# Fitting a minibinder to a CopG domain protein

How can a small protein cover a surface where charged side chains lie among aromatic and aliphatic ones? The helices and proline-rich loop of this target, a CopG domain DNA-binding protein from Herpetosiphonaceae, pose that problem. Every structure and binding outcome described here is computed rather than measured.

Target sequence: MSDGFFTLPCRVVLPAEQRDRLERLCRARSMEVSDLVSELVVQYLDEVPDSALAEPIPEPYAPSLSEQLRQNERELRRLLMRQNQLGASAPGWLDNYVADVEREIAVLRRKLEG

Starting binder: SETTRAELAPGVELVLRPRPDKPLRSWARVRAGGRWVPFIVPRAITLEMMQRAYDRAGPDDIADAALDVMLAQ

This is the structural model for those sequences.
């Protein structure tokens, strides 16, 4: 886990007038330019909402009907194996989940057969 | 619906998304080695359960491990 600060190499490109103003400001306040830039970046990021930081979910995950069927069949196999292993001890949610997966498989097979 | 994101380990990211059309199921994806691998999990699965599943089995077998973790509850 990171425990402190990191260096990000970058180039800050400014119009000449603004670069001059930045350098004069830093000298007047006895700051390095890098310190001022870091402070400004932190201030900006503190106001960015967490929703803006979220990576987009890869778009689209839209598997074909055949791939959906295969995914559900693999899931059903995993579930049935556990149902068999647990027998009468199987929790009710597992039975409900198996039934839901079986219904989806039936729908998908019908769609693929036309 | 509320998408959940978490880092299971350095460079390993999980995304959980409830399926709006399937009340008992969520979409899941795990990214490791720069690649997303999708699978389906029960809606009731928690981040803690997914973390335990990852710790037991790594990214390749996480779907089976997640089911086992949930059944051990």
């Amino acid at each position: 886990m990171s425990d402190g600060f990191f260096t990000l190499p970058c180039r800050v490109v400014l119009p000449a007038e603004q670069r001059d103003r930045l350098e004069r400001l830093c000298r007047a306040r006895s700051m390095e330019v890098s310190d001022l830039v870091s402070e400004l970046v932190v201030q900006y990021l503190d106001e960015v909402p967490d929703s803006a930081l979220a990576e987009p979910i890869p778009e689209p995950y839209a598997p074909s009907l055949s791939e959906q069927l295969r995914q559900n069949e693999r899931e059903l196999r995993r579930l049935l194996m556990r149902q068999n292993q647990l027998g009468a001890s199987a929790p009710g949610w597992l039975d409900n989940y198996v039934a839901d997966v079986e219904r989806e498989i039936a729908v998908l097979r019908r769609k693929l057969e036309g | 619906s509320e998408t959940t994101r978490a880092e299971l380990a350095p460079g390993v990211e999980l995304v959980l998304r409830p399926r709006p059309d399937k009340p008992l199921r969520s979409w899941a994806r795990v990214r490791a080695g720069g690649r997303w691998v999708p699978f389906i999990v029960p809606r009731a699965i928690t981040l803690e359960m997914m973390q335990r599943a990852y710790d037991r089995a790594g990214p390749d077998d996480i779907a089976d491990a997640a089911l086992d973790v949930m059944l051990a509850q």

Each design makes one swap in the reference, the best binder so far.

## R29F

What happens when phenylalanine replaces arginine in binder strand 3?

Result: The design ranks far better and becomes the reference. Arg29 only grazes target Pro58, whereas Phe29 rests against target Pro60 and Pro63, probably because an aromatic face suits proline rings. Binder Arg5, Glu13 and Val15 also gain contacts with target Glu59, Ile57 and Pro60, respectively.

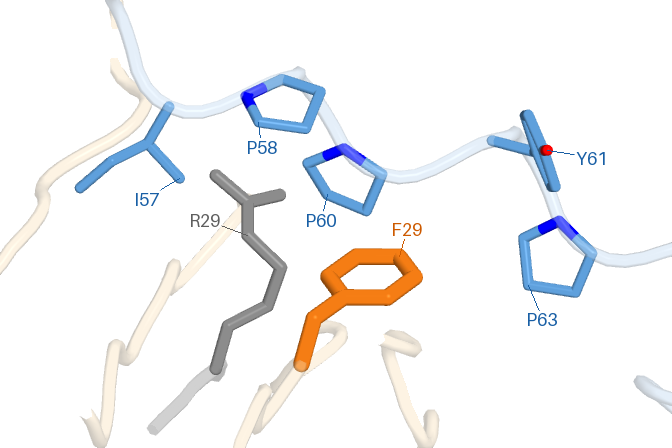
R29F, with the old side chain gray, the new one orange, and target residues including Pro58, Pro60 and Pro63 blue. In every panel, a dashed line is a polar contact in that particular model; the text counts only contacts that most of the models share.

## P42N

How does asparagine compare with this strand 4 proline?

Result: The swap is predicted to be neutral and is not kept. Pro42 packs against target Tyr97, while Asn42 merely brushes it and Trp93, suggesting that this packing is dispensable.

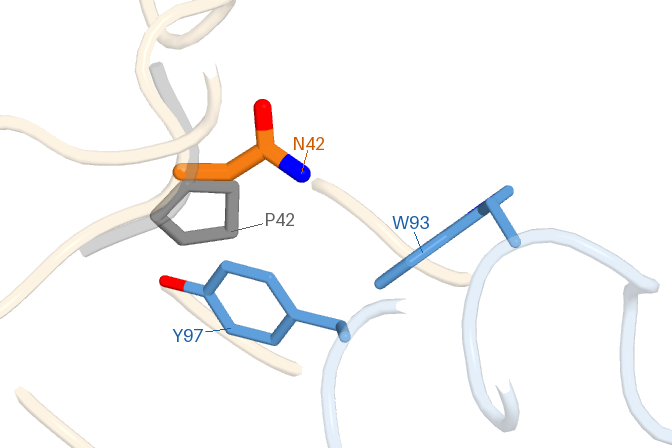
P42N beside target Trp93 and Tyr97.

## M70F

What does a ring do in place of methionine in helix 2?

Result: It is predicted to diminish binding, so methionine stays. Both side chains meet target Trp93, but binder Ala63 loses target Arg78, and binder Asp64 loses its bonds to target Arg82. The rigid ring may shift the helix.

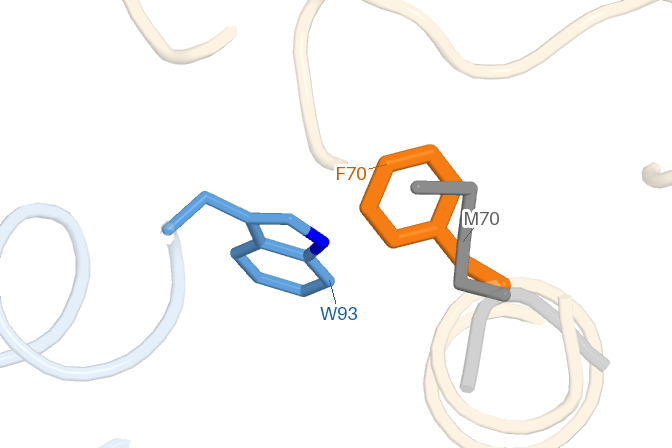
M70F beside target Trp93.

## L24T

How does threonine fare in place of a loop leucine?

Result: The ranking hardly moves, and leucine stays. Packing against target Tyr97 gives way to a hydrogen bond with target Asp100, which loses its salt bridge to binder Arg25. Gain and loss may cancel.

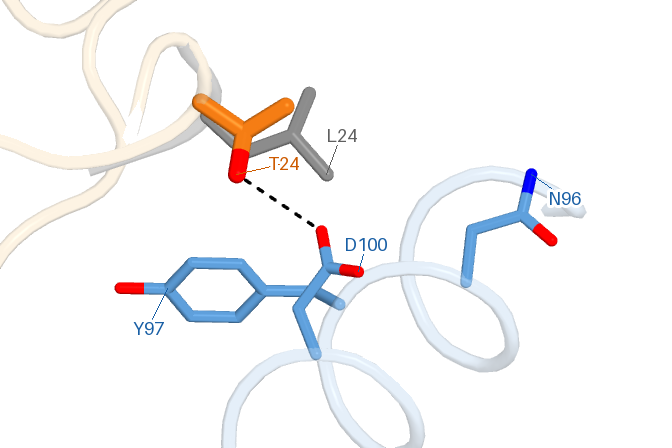
L24T with target Asn96, Tyr97 and Asp100.

## E13W

What follows from exchanging glutamate for tryptophan in strand 2?

Result: Predicted binding is about the same, and the reference stands. Either residue leans on target Ile57, and the larger ring finds no additional partner.

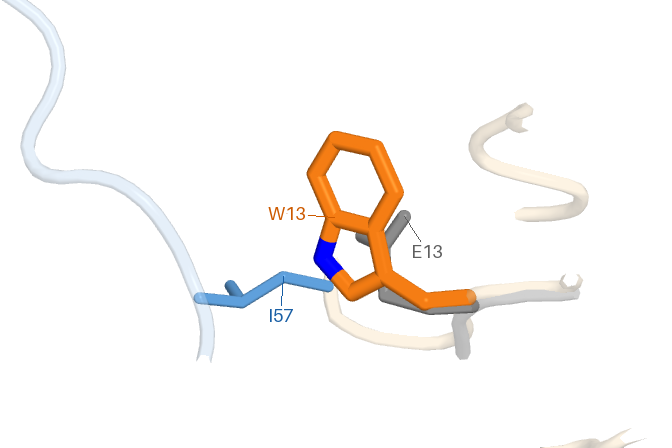
E13W next to target Ile57.

## R19K

Does it matter whether arginine or lysine occupies this loop position?

Result: The two rank alike, so arginine remains. Both form a salt bridge with target Glu104, as their shared positive charge allows. Added packing between binder Asp64 and target Arg82 brings no evident advantage.

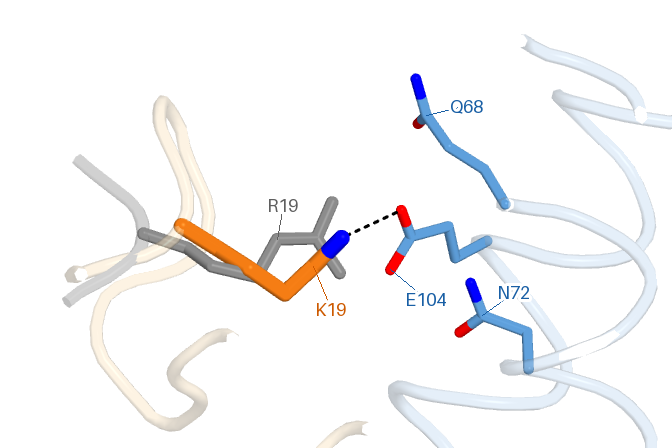
R19K with target Gln68, Asn72 and Glu104.

## I40R

What is the effect of arginine replacing isoleucine in strand 4?

Result: The design is a far poorer predicted binder and is dropped. Ile40 fits against target Gln71, Asn72 and Glu75. Arg40 still touches Glu75, hydrogen-bonds to Gln71 and pairs with target Glu104, but the contacts that binder Arg5, Glu13 and Val15 gained with R29F give way to others at target Ile57 and Tyr61. The new polar bonds may come at the cost of repositioning the sheet.

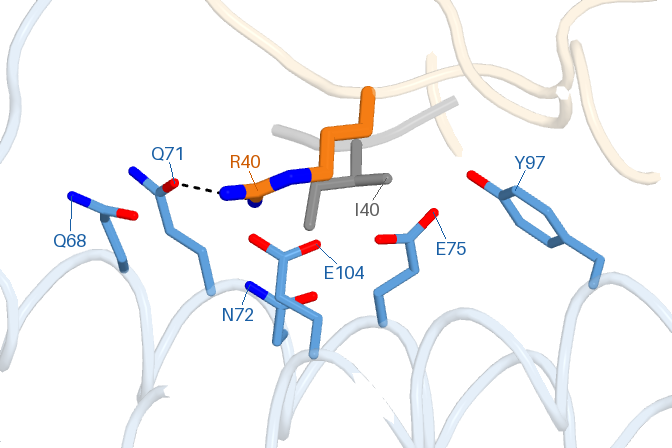
I40R among target Gln71, Asn72, Glu75 and Glu104.

## K22P

How does the binder respond when a loop lysine becomes proline?

Result: It performs comparably in silico, and the swap is set aside. Lys22 lies against target Glu104, while Pro22 only skims Asp100 and Glu104, so the lysine contact appears unnecessary.

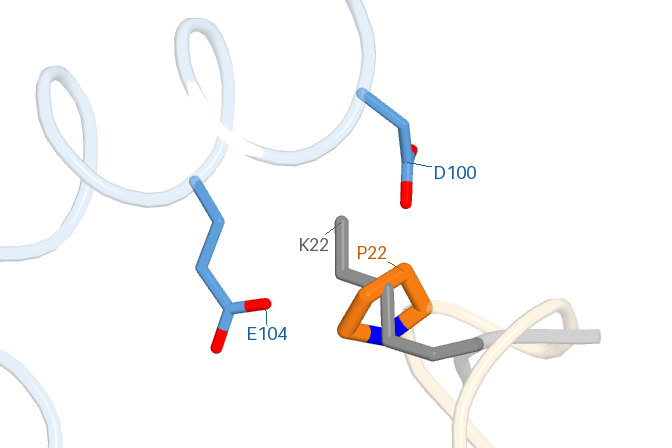
K22P near target Asp100 and Glu104.

## L67F

What if a helix 2 leucine becomes phenylalanine?

Result: The design underperforms the reference in silico and is discarded. Both residues contact target Arg78, Leu79 and Arg82. However, binder Asp64 trades its bonds to Arg82 for a salt bridge with Arg78, which binder Ala63 no longer touches. As with M70F, extra bulk may unsettle the helix.

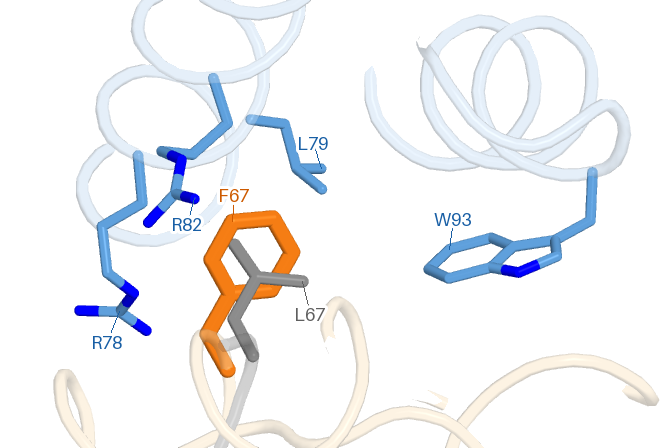
L67F with target Arg78, Leu79 and Arg82.

## P38N

What does asparagine do in place of proline earlier in strand 4?

Result: The swap is predicted to be strongly deleterious, so proline stays. Pro38 nestles against target Glu67 and makes a backbone hydrogen bond to target Gln71. Asn38 bonds to Gln71 without that packing. Binder Trp27 and Phe29 lose target Gln71 and Pro63, respectively, and binder Trp36 exchanges its hydrogen bond to target Pro58 for packing. Proline's rigidity may help position these aromatics.

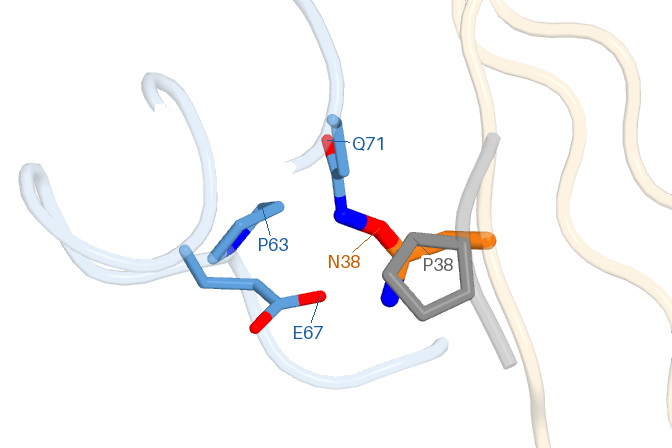
P38N with target Pro63, Glu67 and Gln71.

## V41Y

How does tyrosine compare with valine in strand 4?

Result: It ranks far worse and is not adopted. Val41 scarcely reaches target Glu75, and Tyr41 only grazes target Tyr97, which explains little. Binder Trp36 and Pro38 lose packing with target Glu59 and Glu67, respectively, hinting at an indirect disturbance.

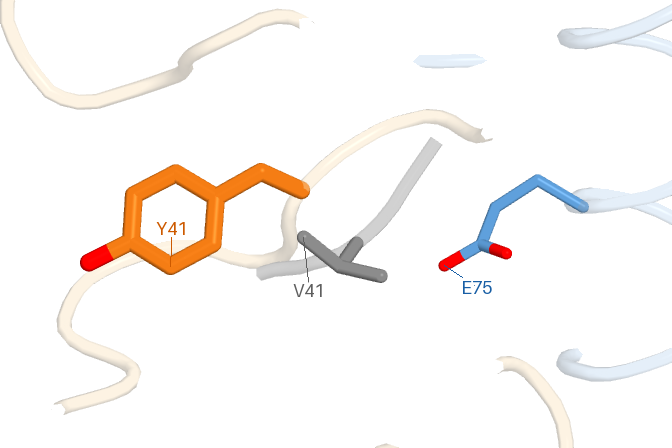
V41Y near target Glu75.

## E13L

What changes with leucine in place of the strand 2 glutamate?

Result: The predicted effect is neutral, and glutamate remains. Leucine likewise touches target Ile57, while binder Arg5 and Trp36 adjust their contacts along the target loop. Position 13 seems tolerant of very different chemistries.

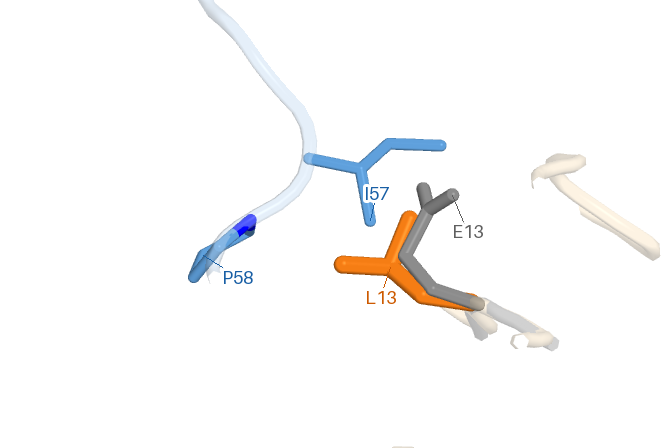
E13L beside target Ile57 and Pro58.

## L71V

What comes of shortening a helix 2 leucine to valine?

Result: The design ranks level with the reference, which is retained. Leu71 reaches target Arg82, Leu86, Pro91 and Trp93. Val71 keeps only the last two, which apparently suffice.

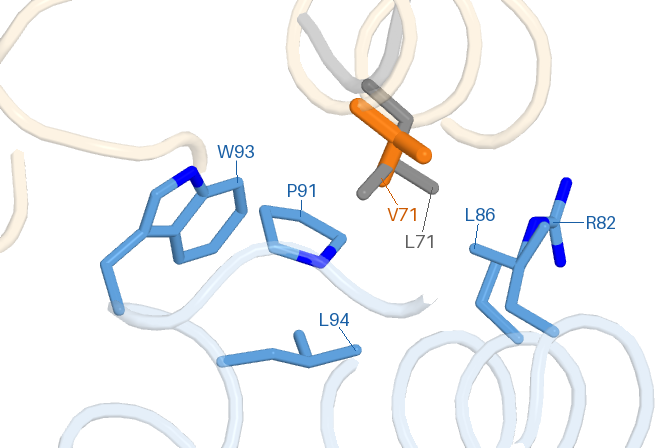
L71V among target Arg82, Leu86, Pro91 and Trp93.

## R5M

How does methionine perform in place of arginine in strand 1?

Result: It gives a similar predicted binder and is not carried forward. The salt bridge to target Glu59 disappears and Met5 finds no lasting partner, so that charge pair probably contributes little.

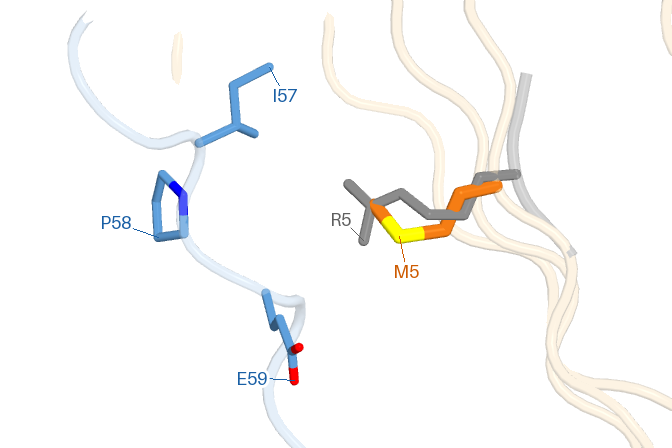
R5M with target Ile57, Pro58 and Glu59.

## K22A

What happens when the loop lysine is trimmed to alanine?

Result: The swap is predicted to boost binding, and this design becomes the reference. Ala22 gives up lysine's contact with target Glu104 without forming another, and binder Arg25 loses its hydrogen bond to target Asn72. These losses do not explain the gain. Since proline is neutral here, removing lysine is not always enough.

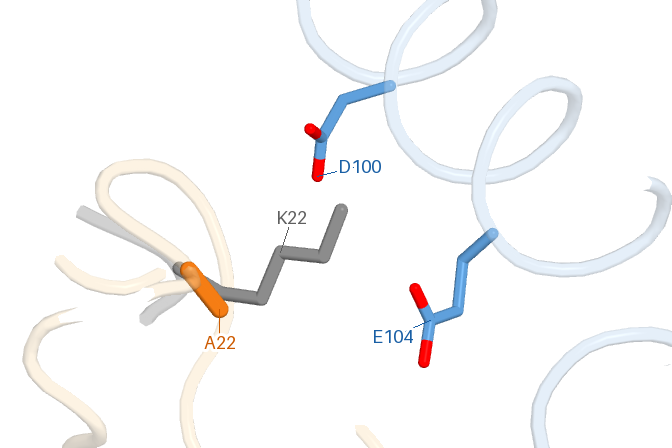
K22A near target Asp100 and Glu104.

## W36V

What follows when a loop tryptophan becomes valine?

Result: Predicted binding is greatly diminished, so tryptophan stays. Trp36 hydrogen-bonds to the backbone of target Pro58 and covers target Glu59 and Pro60, whereas Val36 makes no stable contact. Binder Glu13 also loses target Ile57. The indole likely anchors the target loop by combining a broad face with a hydrogen-bond donor.

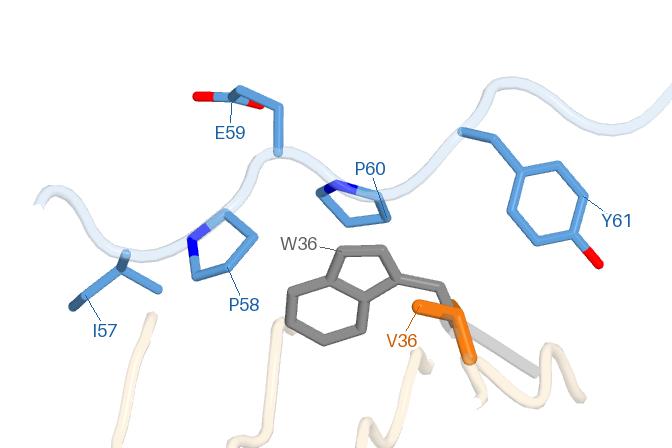
W36V alongside target Pro58, Glu59 and Pro60.

## L24V

How does valine fare in place of the loop leucine?

Result: The design ranks worse, and the reference holds. Leu24 now spans target Asn96, Tyr97 and Asp100, but Val24 reaches only Asp100. Similarly sized threonine, neutral in the earlier reference, may offset lost packing with a hydrogen bond that valine's side chain cannot make.

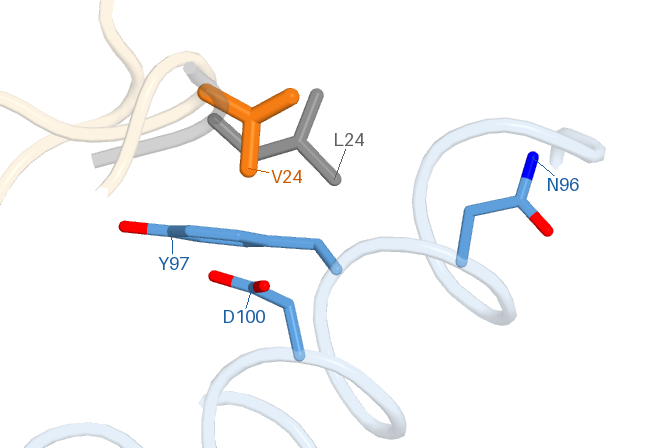
L24V with target Asn96, Tyr97 and Asp100.

## What this target wants

The best design carries R29F and K22A and ranks far better than the start, with a confidently predicted interface.

Final binder: SETTRAELAPGVELVLRPRPDAPLRSWAFVRAGGRWVPFIVPRAITLEMMQRAYDRAGPDDIADAALDVMLAQ

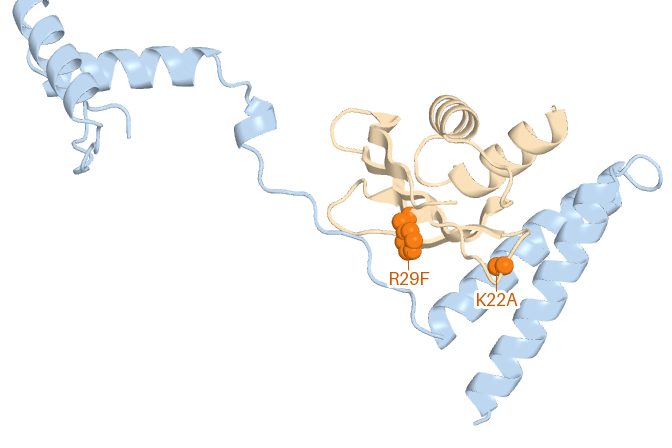
The final complex, with the target pale blue, the binder pale orange, and the Ala22 and Phe29 side chains as orange spheres.

Against the target's proline-rich loop, the predictions favor aromatic binder residues, Phe29 and Trp36. In binder strand 4 they favor compact, nonpolar Pro38, Ile40 and Val41. They also prefer small alanine at binder position 22, and leucine over valine at 24.

In binder helix 2, aliphatic Leu67 and flexible Met70 are preferred against target Leu79 and Trp93, respectively. Modelled salt bridges join binder Arg25 to target Asp100 and Glu104, and binder Asp64 and Asp68 to target Arg82, though no swap tests them directly. Binder positions 5, 13, 19, 42 and 71 tolerate the replacements tried.

The predictions argue against aromatic bulk at binder positions 41, 67 and 70, a small side chain at 36, and trading the packing at 38 or 40 for new polar bonds.